Engineer: The chemical problem here is a surface of mixed character. The target, a CYTH domain-containing protein from Methanosarcinaceae, offers strands studded with glutamates, but arginines sit among them, small apolar patches lie alongside, and the rim is made of asparagine-rich loops. A binder has to answer the acids without crowding the arginines, and still bury something.
Target sequence: MYEIEVKIKVSHAEIKKDIIGEGAVFSGTEEQKDTYFNSPVRDFAQTDEALRIRSVNGEGEITYKGKKIDTISKTRPEYNSPVDADEMKEILLALGYFVSGAVNKRREVYEWNNFAIGFDEVEGLGEFIEVESNLRDAADKAEIQKEIGRIFEFLGKYNLSEKDSITTSYLEMVLEKQKDQ
Starting binder, 92 residues: MSSLSESNRSQSRAQRHAGQYRRLRRAFRRLFRRTSGDEDEEEEARELVSSLTPEEREVFAEVLARKANSNNPDIRELAEALLRALARAAAQ

Co-folded model of the target and the binder:
């Protein structure tokens, strides 16, 4: 099961009003506290995987993200389940997983057509947008590439293109910034 | 302009119910990923709605109203199936 995602660093003031003017509808604000884990048996930084527990208003979820299948977007396998965040952390620690970093952000979610548009303010990193789209589980690679193209057609209205796409995760950016301190 | 009036207008039903909106959007997305617009879609729509509280049904109606305006016909079709299920539940 693939989640199609495009991340762009852009000021919200530059594009948010235009996206709302297109008819995007506010769907909520999330204070996301993400804890990332690495495996005792393989280094997720080397395998391009991610394991995260997210807390939003006392609700926890665990997410696994597989290796990216696209060089322009952040399209990758994703599995997600609600959990008790504190208990799941203890379970992972008992299995030998360990905390590799944390990302805290505020996300305002808008919806437009088949897209979920997140306006992210990421602690220590600044402002980004993420455009997500989902296909049916039976979708093939051609359908995935078409949907990525539709996301960039949408972004083109705001003078954003494939060259602006960031495939680096927020976690990678946070860890890189800590090295510079 | 009154700061209380602006504060009330800036507080939306979506913001007050952010956790419920998040869960209901996920439920819609999971159902959309699995279905193809057949009879199973209609029955699954009824089952999802029957599991919701009256408050959750009101929040879901707001989510679904937005999705019923999608340019994607598959999203419209599922949103409409769920809206029909909400209307049926309200008639009980």
């Amino acid at each position: 099961m693939y989640e199609i995602e495009v991340k762009i660093k852009v000021s919200h003031a530059e594009i948010k009003k235009d996206i709302i003017g297109e008819g995007a509808v506010f769907s909520g604000t999330e204070e996301q506290k993400d804890t990332y884990f690495n495996s005792p048996v393989r280094d997720f930084a080397q395998t391009d995987e991610a394991l995260r527990i997210r807390s939003v208003n006392g609700e926890g979820e665990i997410t696994y993200k597989g290796k990216k299948i696209d060089t322009i977007s952040k399209t990758r396998p994703e599995y997600n389940s609600p959990v008790d965040a504190d208990e799941m952390k203890e379970i992972l620690l008992a299995l030998g997983y360990f905390v590799s970093g944390a990302v805290n952000k505020r996300r305002e979610v808008y919806e437009w057509n088949n897209f979920a548009i997140g306006f992210d303010e990421v602690e220590g990193l600044g402002e980004f947008i993420e455009v997500e789209s989902n296909l049916r589980d039976a979708a093939d690679k051609a359908e995935i590439q078409k949907e990525i193209g539709r996301i960039f057609e949408f972004l083109g209205k705001y003078n954003l293109s494939e060259k602006d796409s960031i495939t680096t995760s927020y976690l990678e950016m946070v860890l890189e910034k800590q090295k510079d301190q | 302009m009154s700061s209380l009036s602006e504060s009330n207008r800036s507080q939306s039903r979506a913001q007050r119910h952010a956790g419920q909106y998040r869960r209901l959007r996920r439920a819609f997305r999971r159902l959309f990923r699995r279905t193809s617009g057949d009879e199973d879609e209609e029955e699954e729509a009824r089952e999802l709605v029957s599991s919701l509280t009256p408050e959750e049904r009101e929040v879901f109606a707001e989510v679904l109203a937005r999705k019923a305006n999608s340019n994607n016909p598959d999203i419209r079709e599922l949103a409409e199936a769920l809206l029909r299920a909400l209307a049926r539940a309200a008639a009980q």

Analyst: In the starting model, the binder's helix 1 does most of the work. Its Arg22, Arg23, Arg25 and Arg26 face target acids Glu30, Glu59, Glu61 and Glu111. Further along, Phe32 and Arg33 meet the target's Arg136, Asn134 and Met1. Helix 3 and the loop after it reach Val25, Glu111 and Asn113. All of this, structures and binding effects alike, is computed; it may be plausible, but nothing has been measured.

Engineer: Start with Phe32Trp/Ile75Leu. Phe32, on helix 1, packs against the target's Arg136 and makes a backbone hydrogen bond to it; Ile75, on helix 4, packs on Asn114. Is it true that this pair would leave binding to the target unaffected?

Analyst: No, predicted binding drops, so the starting design stays the best. The variant's pose is too uncertain to read new contacts from. Perhaps the bulkier Trp is hard to fit where Phe sat, but the mutations came together and neither can be blamed alone.

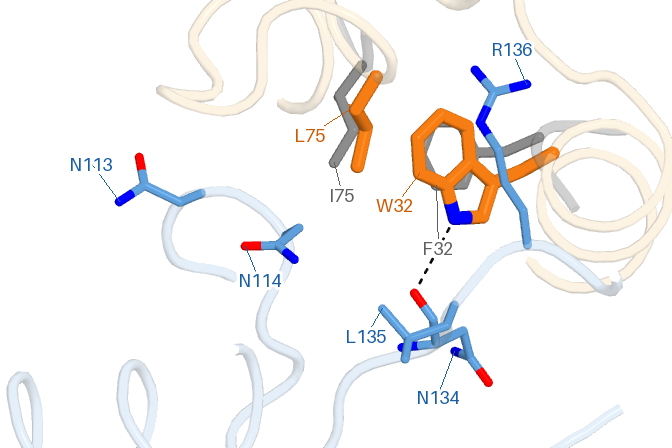
Phe32Trp/Ile75Leu, with the old side chains in gray, the new ones in orange and target residues Asn113, Asn114, Asn134, Leu135 and Arg136 in blue. Each close-up shows one of several predicted models, with close polar atoms joined by dashes; only those that persist from model to model count as bonds in the text.

Engineer: Next, Arg33Phe, also on helix 1. Arg33 packs on the target's Met1, hydrogen-bonds to Asn134 and pairs backbone to backbone with Asp137. Briefly: Arg33Phe and binding?

Analyst: The prediction is that it impairs binding, and the starting design is kept. No dependable contacts can be listed for Phe33. A likely reason is that Phe has neither the charge nor the hydrogen-bonding ability of Arg, in a spot lined with polar partners.

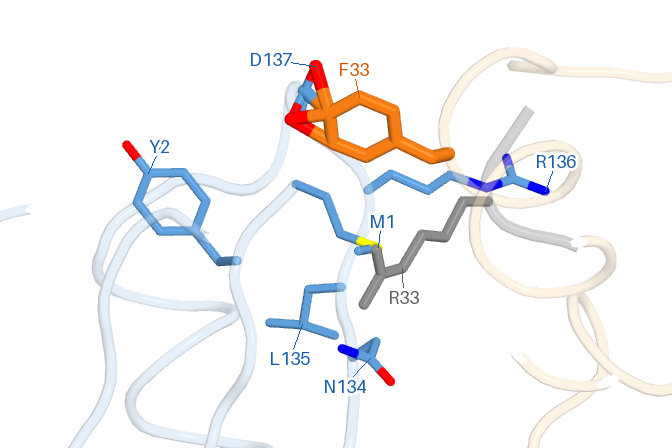
Arg33Phe, with target residues Met1, Tyr2, Asn134, Leu135, Arg136 and Asp137.

Engineer: On helix 3, Lys67 forms a salt bridge with the target's Glu111. Will Lys67Glu let the binder engage the target more strongly?

Analyst: No, less strongly, according to the prediction, and the mutation is not carried forward. The model doesn't settle on a trustworthy placement, so Glu67 has no contacts to describe. The charge reversal probably matters: an acid now sits where a base was answering an acid.

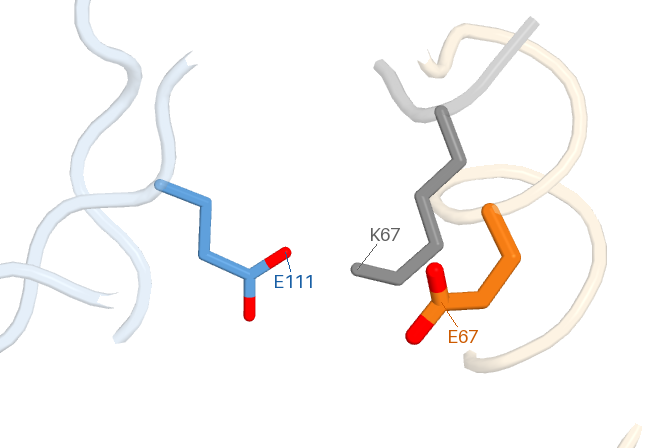
Lys67Glu, with target residue Glu111.

Engineer: Now Arg22Glu/Lys67Ile. Arg22, mid-helix 1, packs on the target's Glu30 and Val56 and forms salt bridges with Glu30 and Glu61, though it also lies near Arg54, a like charge. Lys67 still has its salt bridge to Glu111. I'd welcome your opinion on whether this pushes the binder's affinity up or down.

Analyst: Down, by prediction, so the starting design remains the best. Again, the contacts of the new residues can't be read with confidence. Both mutations remove a positive charge that was paired with target acids, which may explain the drop, but their shares can't be separated.

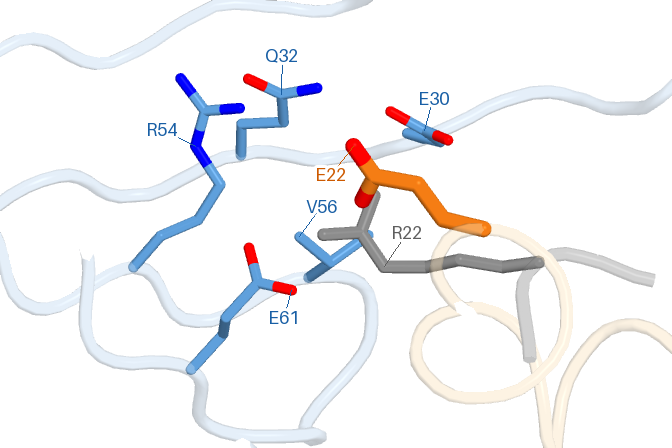
Arg22Glu, from the Arg22Glu/Lys67Ile variant, with target residues Glu30, Gln32, Arg54, Val56 and Glu61.

Engineer: Arg29 is on helix 1 too, and packs on the target's Asn134 with no acid in contact. Determine whether the Arg29Ile variant retains, exceeds, or falls short of the binding of the best design so far.

Analyst: It exceeds it in the predictions and becomes the best design so far, so Ile29 is carried forward. Ile29 still packs on Asn134. Elsewhere, Tyr21 gains a hydrogen bond to Glu111 and Arg66 packs on Ser27, while Arg25 loses its salt bridges to Glu30 and Glu111 and Ala14 its packing on Phe26. One inference is that an apolar side chain suits this spot better than a charge with no acid to pair with.

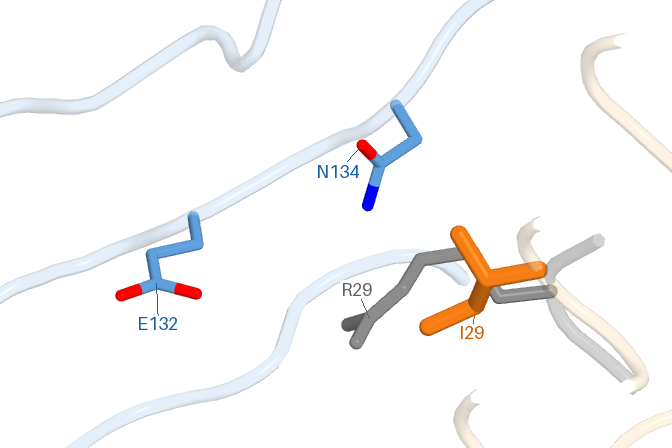
Arg29Ile, with target residues Glu132 and Asn134.

Engineer: With Ile29 in place, take Ser36Glu. Ser36 is in the loop after helix 1 and only grazes the target's Arg136. Is it true that Ser36Glu would leave binding to the target unaffected?

Analyst: No, binding is predicted to drop, and Ser36 stays. Glu36 makes only slight contact with Arg136 and Ala138. Arg33 gains a hydrogen bond to Asn134, but Tyr21 loses its bond to Glu111, Arg66 its packing on Ser27, and Asn71 its backbone hydrogen bond to Asn113. An acid near an arginine sounds favorable, yet no salt bridge appears, and the contacts don't show why the change should hurt.

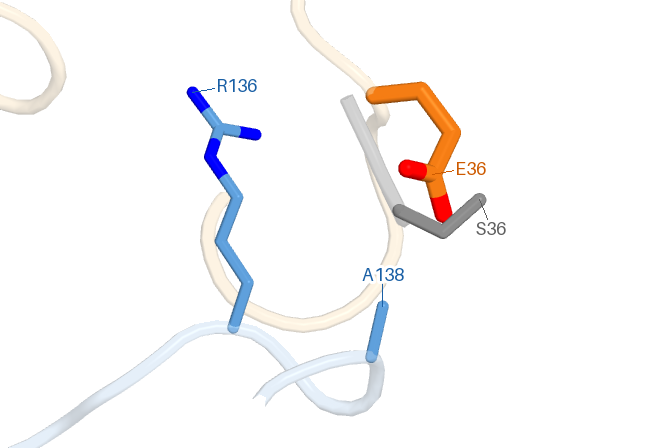
Ser36Glu, with target residues Arg136 and Ala138.

Engineer: Back to position 29, where Ile packs on Asn134. Briefly: Ile29His and binding?

Analyst: Impairs it, and by a large margin in the prediction; Ile29 is retained. The variant has no reliable pose, so His29's contacts are unknown. The loss of an apolar side chain is a plausible part of the cause, in line with Ile having been preferred to Arg here, though it hardly accounts for the size of the fall.

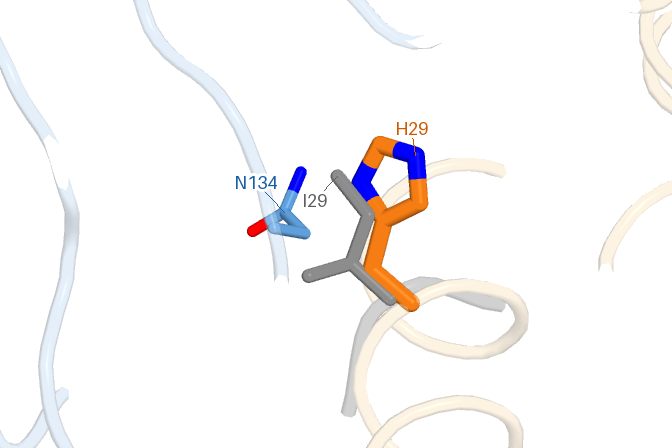
Ile29His, with target residue Asn134.

Engineer: Position 22 again, this time Arg22Tyr. Arg22 still packs on Glu30 and Val56, has salt bridges to Glu30 and Glu61, and sits close to the target's Arg54. Will it let the binder engage the target more strongly?

Analyst: Yes, more strongly, the model predicts, and Tyr22 joins Ile29 in the best design so far. Tyr22 packs on Glu30, Arg54 and Val56 and hydrogen-bonds to Arg54 and Glu61. Arg25 also regains a salt bridge to Glu30, though Arg66 loses one to Glu111. Tyr probably suits this mixed spot because it offers an aromatic face and a polar hydroxyl without setting a positive charge beside Arg54.

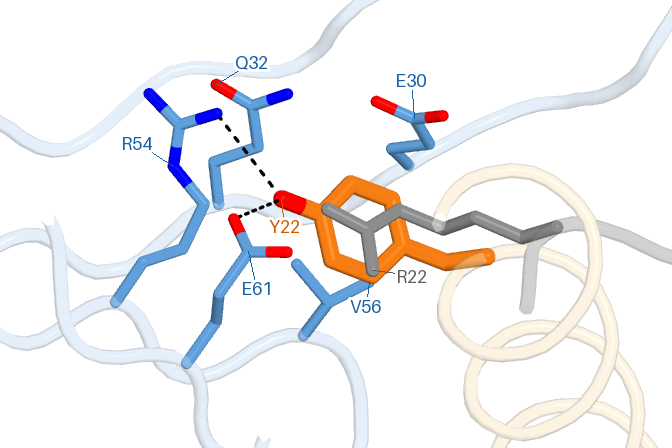
Arg22Tyr, with target residues Glu30, Gln32, Arg54, Val56 and Glu61.

Engineer: Then Arg26His/Ser70Gly. On helix 1, Arg26 packs on the target's Glu61 and has salt bridges to Glu61 and Glu78. Ser70, in the loop after helix 3, hydrogen-bonds to the backbone of Asn113. Does this pair push the affinity of the binder up or down?

Analyst: Neither direction, it seems, from the predictions; the best design keeps Arg26 and Ser70. His26 barely reaches Glu61, and Gly70 has only faint contact with Asn113 and Asn114. Arg30 also loses a salt bridge to Glu61. In return, Phe32 packs on Leu135, and Lys67 and Asn71 make backbone hydrogen bonds to Asn114 and Asn113. Those gains may offset the losses, but the two mutations can't be judged separately.

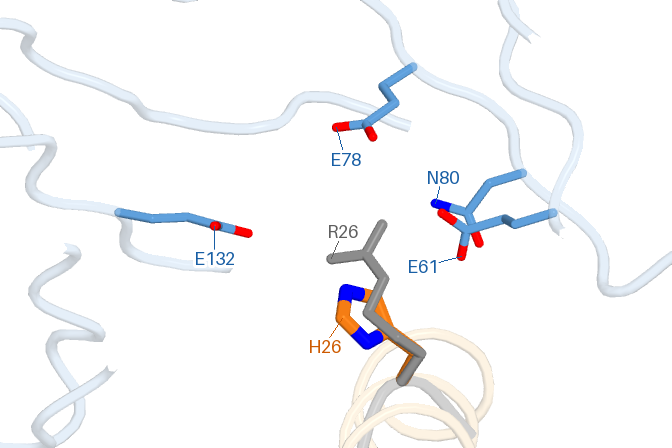
Arg26His, from the Arg26His/Ser70Gly variant, with target residues Glu61, Glu78, Asn80 and Glu132.

Engineer: Another pair, Gln20Ile/Ile75Glu. Gln20, on helix 1, lightly touches the target's Glu59; Ile75, on helix 4, lightly touches Asn113 and Asn114. Does this variant retain, exceed, or fall short of the binding of the best design so far?

Analyst: Exceeds it, as predicted, so Ile20 and Glu75 are both carried forward. Their own contacts stay slight: Ile20 with Glu59, Glu75 with Asn114. Elsewhere, Tyr21 hydrogen-bonds to Glu111 again, Phe32 packs on Leu135 and Arg66 on Val25, while Arg30 loses its salt bridge to Glu61. The direct contacts don't explain the gain, and nothing shows which mutation matters.

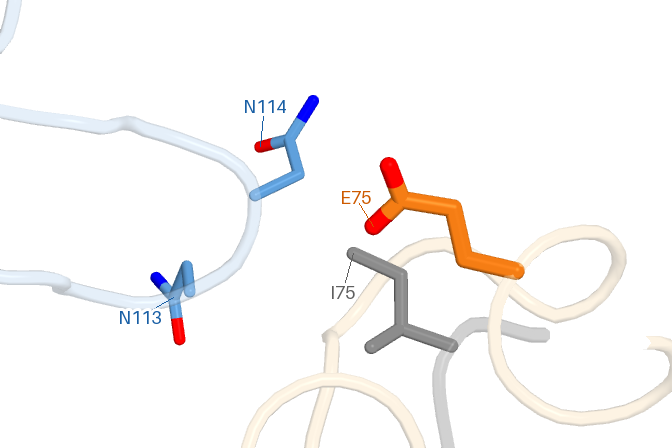
Ile75Glu, from the Gln20Ile/Ile75Glu variant, with target residues Asn113 and Asn114.

Engineer: Glu6, near the start of helix 1, has no lasting contact with the target. Is it true that Glu6Asn would leave binding unaffected?

Analyst: Yes, essentially unaffected in the prediction, and Glu6 is kept. Asn6 has no steady target contact either, so a neutral result is unsurprising.

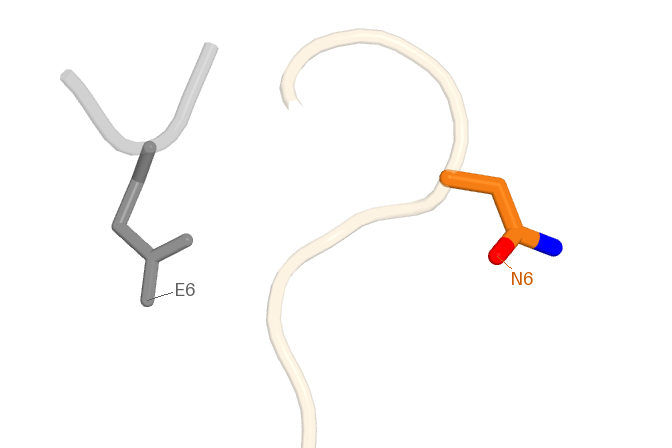
Glu6Asn, with the old binder laid onto the new pose; no target residue is close enough to be drawn.

Engineer: Glu56, on helix 3, is also without steady target contact. Briefly: Glu56Asp and binding?

Analyst: Impairs it, with a large predicted loss, so Glu56 stays. The variant's placement on the target can't be trusted. Asp keeps the charge but is shorter and generally less at home in helices, which might disturb the binder itself. Interface contacts offer no explanation for so large an effect.

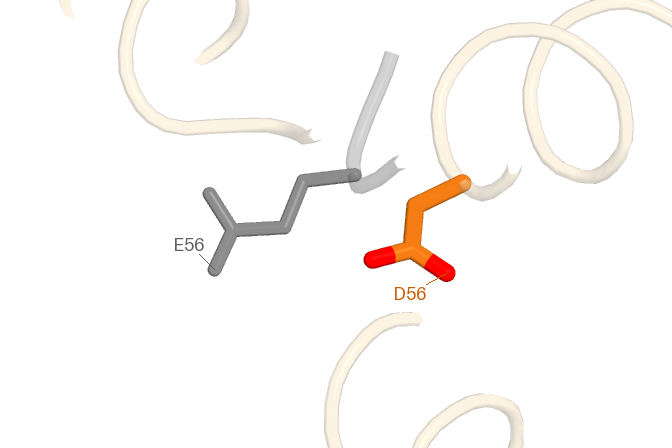
Glu56Asp, with the variant laid onto the earlier design's pose; no target residue is close enough to be drawn.

Engineer: Asn69, at the far end of helix 3, has no steady contact with the target. Will Asn69Arg let the binder engage it more strongly?

Analyst: No, about as strongly, by prediction, and Asn69 is kept. Arg69 only brushes Asn113, where its added charge finds no acid to pair with.

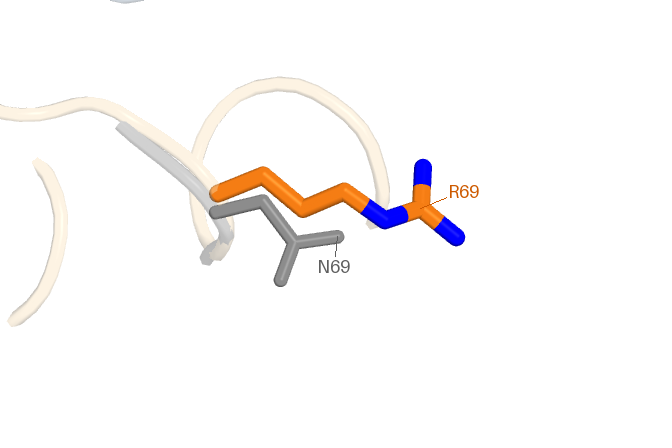
Asn69Arg; no target residue is close enough to be drawn.

Engineer: Now the same mutation with one on helix 1: Asn8Pro/Asn69Arg. Neither original residue has a steady target contact. Up or down for affinity?

Analyst: Neither, the predictions suggest, and neither mutation is adopted. Pro8 stays clear of the target and Arg69 touches Val25 only faintly. With so little contact before or after, little change is reasonable.

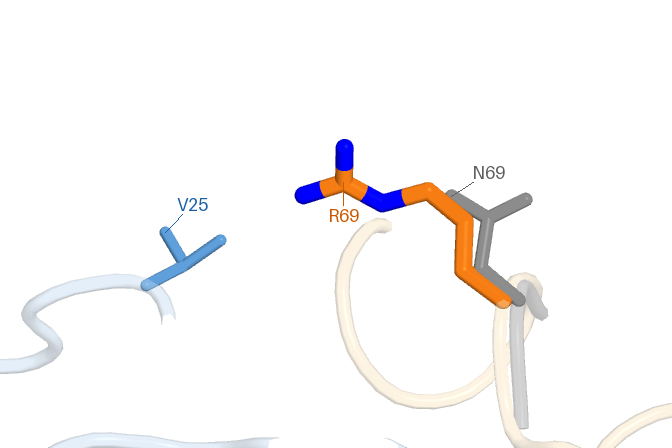
Asn69Arg, from the Asn8Pro/Asn69Arg variant, with target residue Val25.

Engineer: Gln15, on helix 1, makes a backbone hydrogen bond to the target's Asn57. Does Gln15Asn retain, exceed, or fall short of the binding of the best design so far?

Analyst: It retains it, as far as the model can tell, and Gln15 remains. Asn15 makes the same backbone hydrogen bond. Since that bond doesn't come from the side chain, shortening the side chain plausibly costs little.

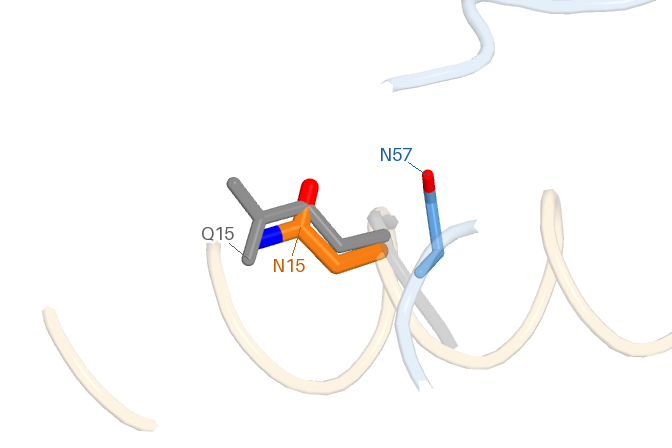
Gln15Asn, with target residue Asn57.

Engineer: Asn71, in the loop before helix 4, packs on the target's Asn113. Would Asn71Asp leave binding unaffected?

Analyst: Yes, essentially unaffected, again by prediction, and Asn71 is kept. Asp71 still packs on Asn113, hydrogen-bonds to it and adds a salt bridge to Arg150. The new charge pair suits the chemistry, but it brings no predicted gain; it may be too exposed to count for much.

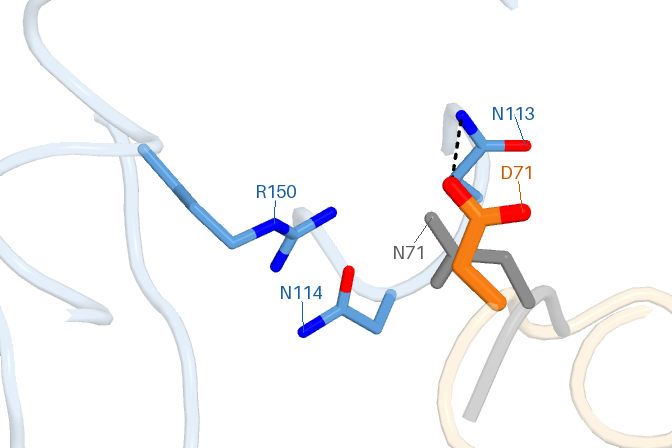
Asn71Asp, with target residues Asn113, Asn114 and Arg150.

Engineer: Which design stands at the end?

Analyst: The one carrying Gln20Ile, Arg22Tyr, Arg29Ile and Ile75Glu. It is predicted to bind far better than the starting design, and its modelled interface is confident.
Final design: MSSLSESNRSQSRAQRHAGIYYRLRRAFIRLFRRTSGDEDEEEEARELVSSLTPEEREVFAEVLARKANSNNPDERELAEALLRALARAAAQ

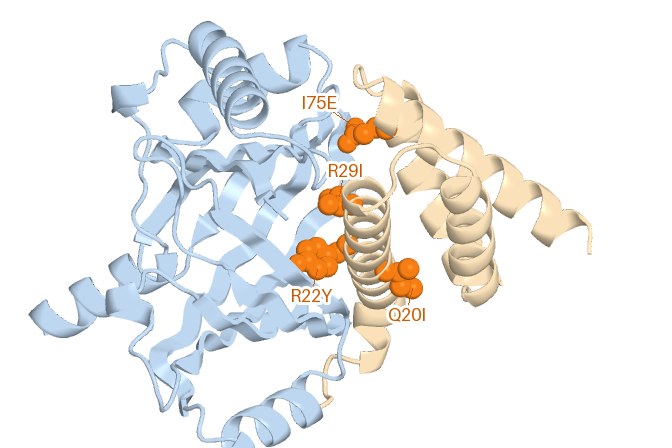
The whole final complex, with the target in pale blue, the binder in pale orange and the side chains that differ from the start as orange spheres.

Engineer: So what does this target want from a binder?

Analyst: The predictions favor a helix 1 that matches each spot rather than one that is basic throughout. Position 22 favors Tyr, which combines aromatic packing with hydrogen bonds to Arg54 and Glu61. Position 29, against Asn134, favors apolar Ile over Arg, and His looks much worse.

Keep bases where acids wait: Arg23 for Glu59, Arg25 for Glu30, Arg26 for Glu61 and Glu78. Of these, only Arg26 was varied, and His seemed tolerable there alongside Ser70Gly. Arg33 pairs with Asp137 and is preferred to Phe. Phe32 packs on Leu135 and Arg136; Trp did worse, but only together with Ile75Leu. Tyr21 and Arg66 serve Glu111, and Arg66 also covers Val25.

Avoid an acid at position 67, near Glu111, and at position 36, even though Arg136 is close. Arg136 is instead met by Glu41 and Asp74, neither of which was varied. Leave Glu56 alone, although it never touches the target. Ile20 and Glu75 are favored as a pair, with their separate shares unknown. The single changes tried at positions 6, 15, 69 and 71 make little predicted difference, so a new contact at the rim, even a salt bridge, is no promise of tighter binding.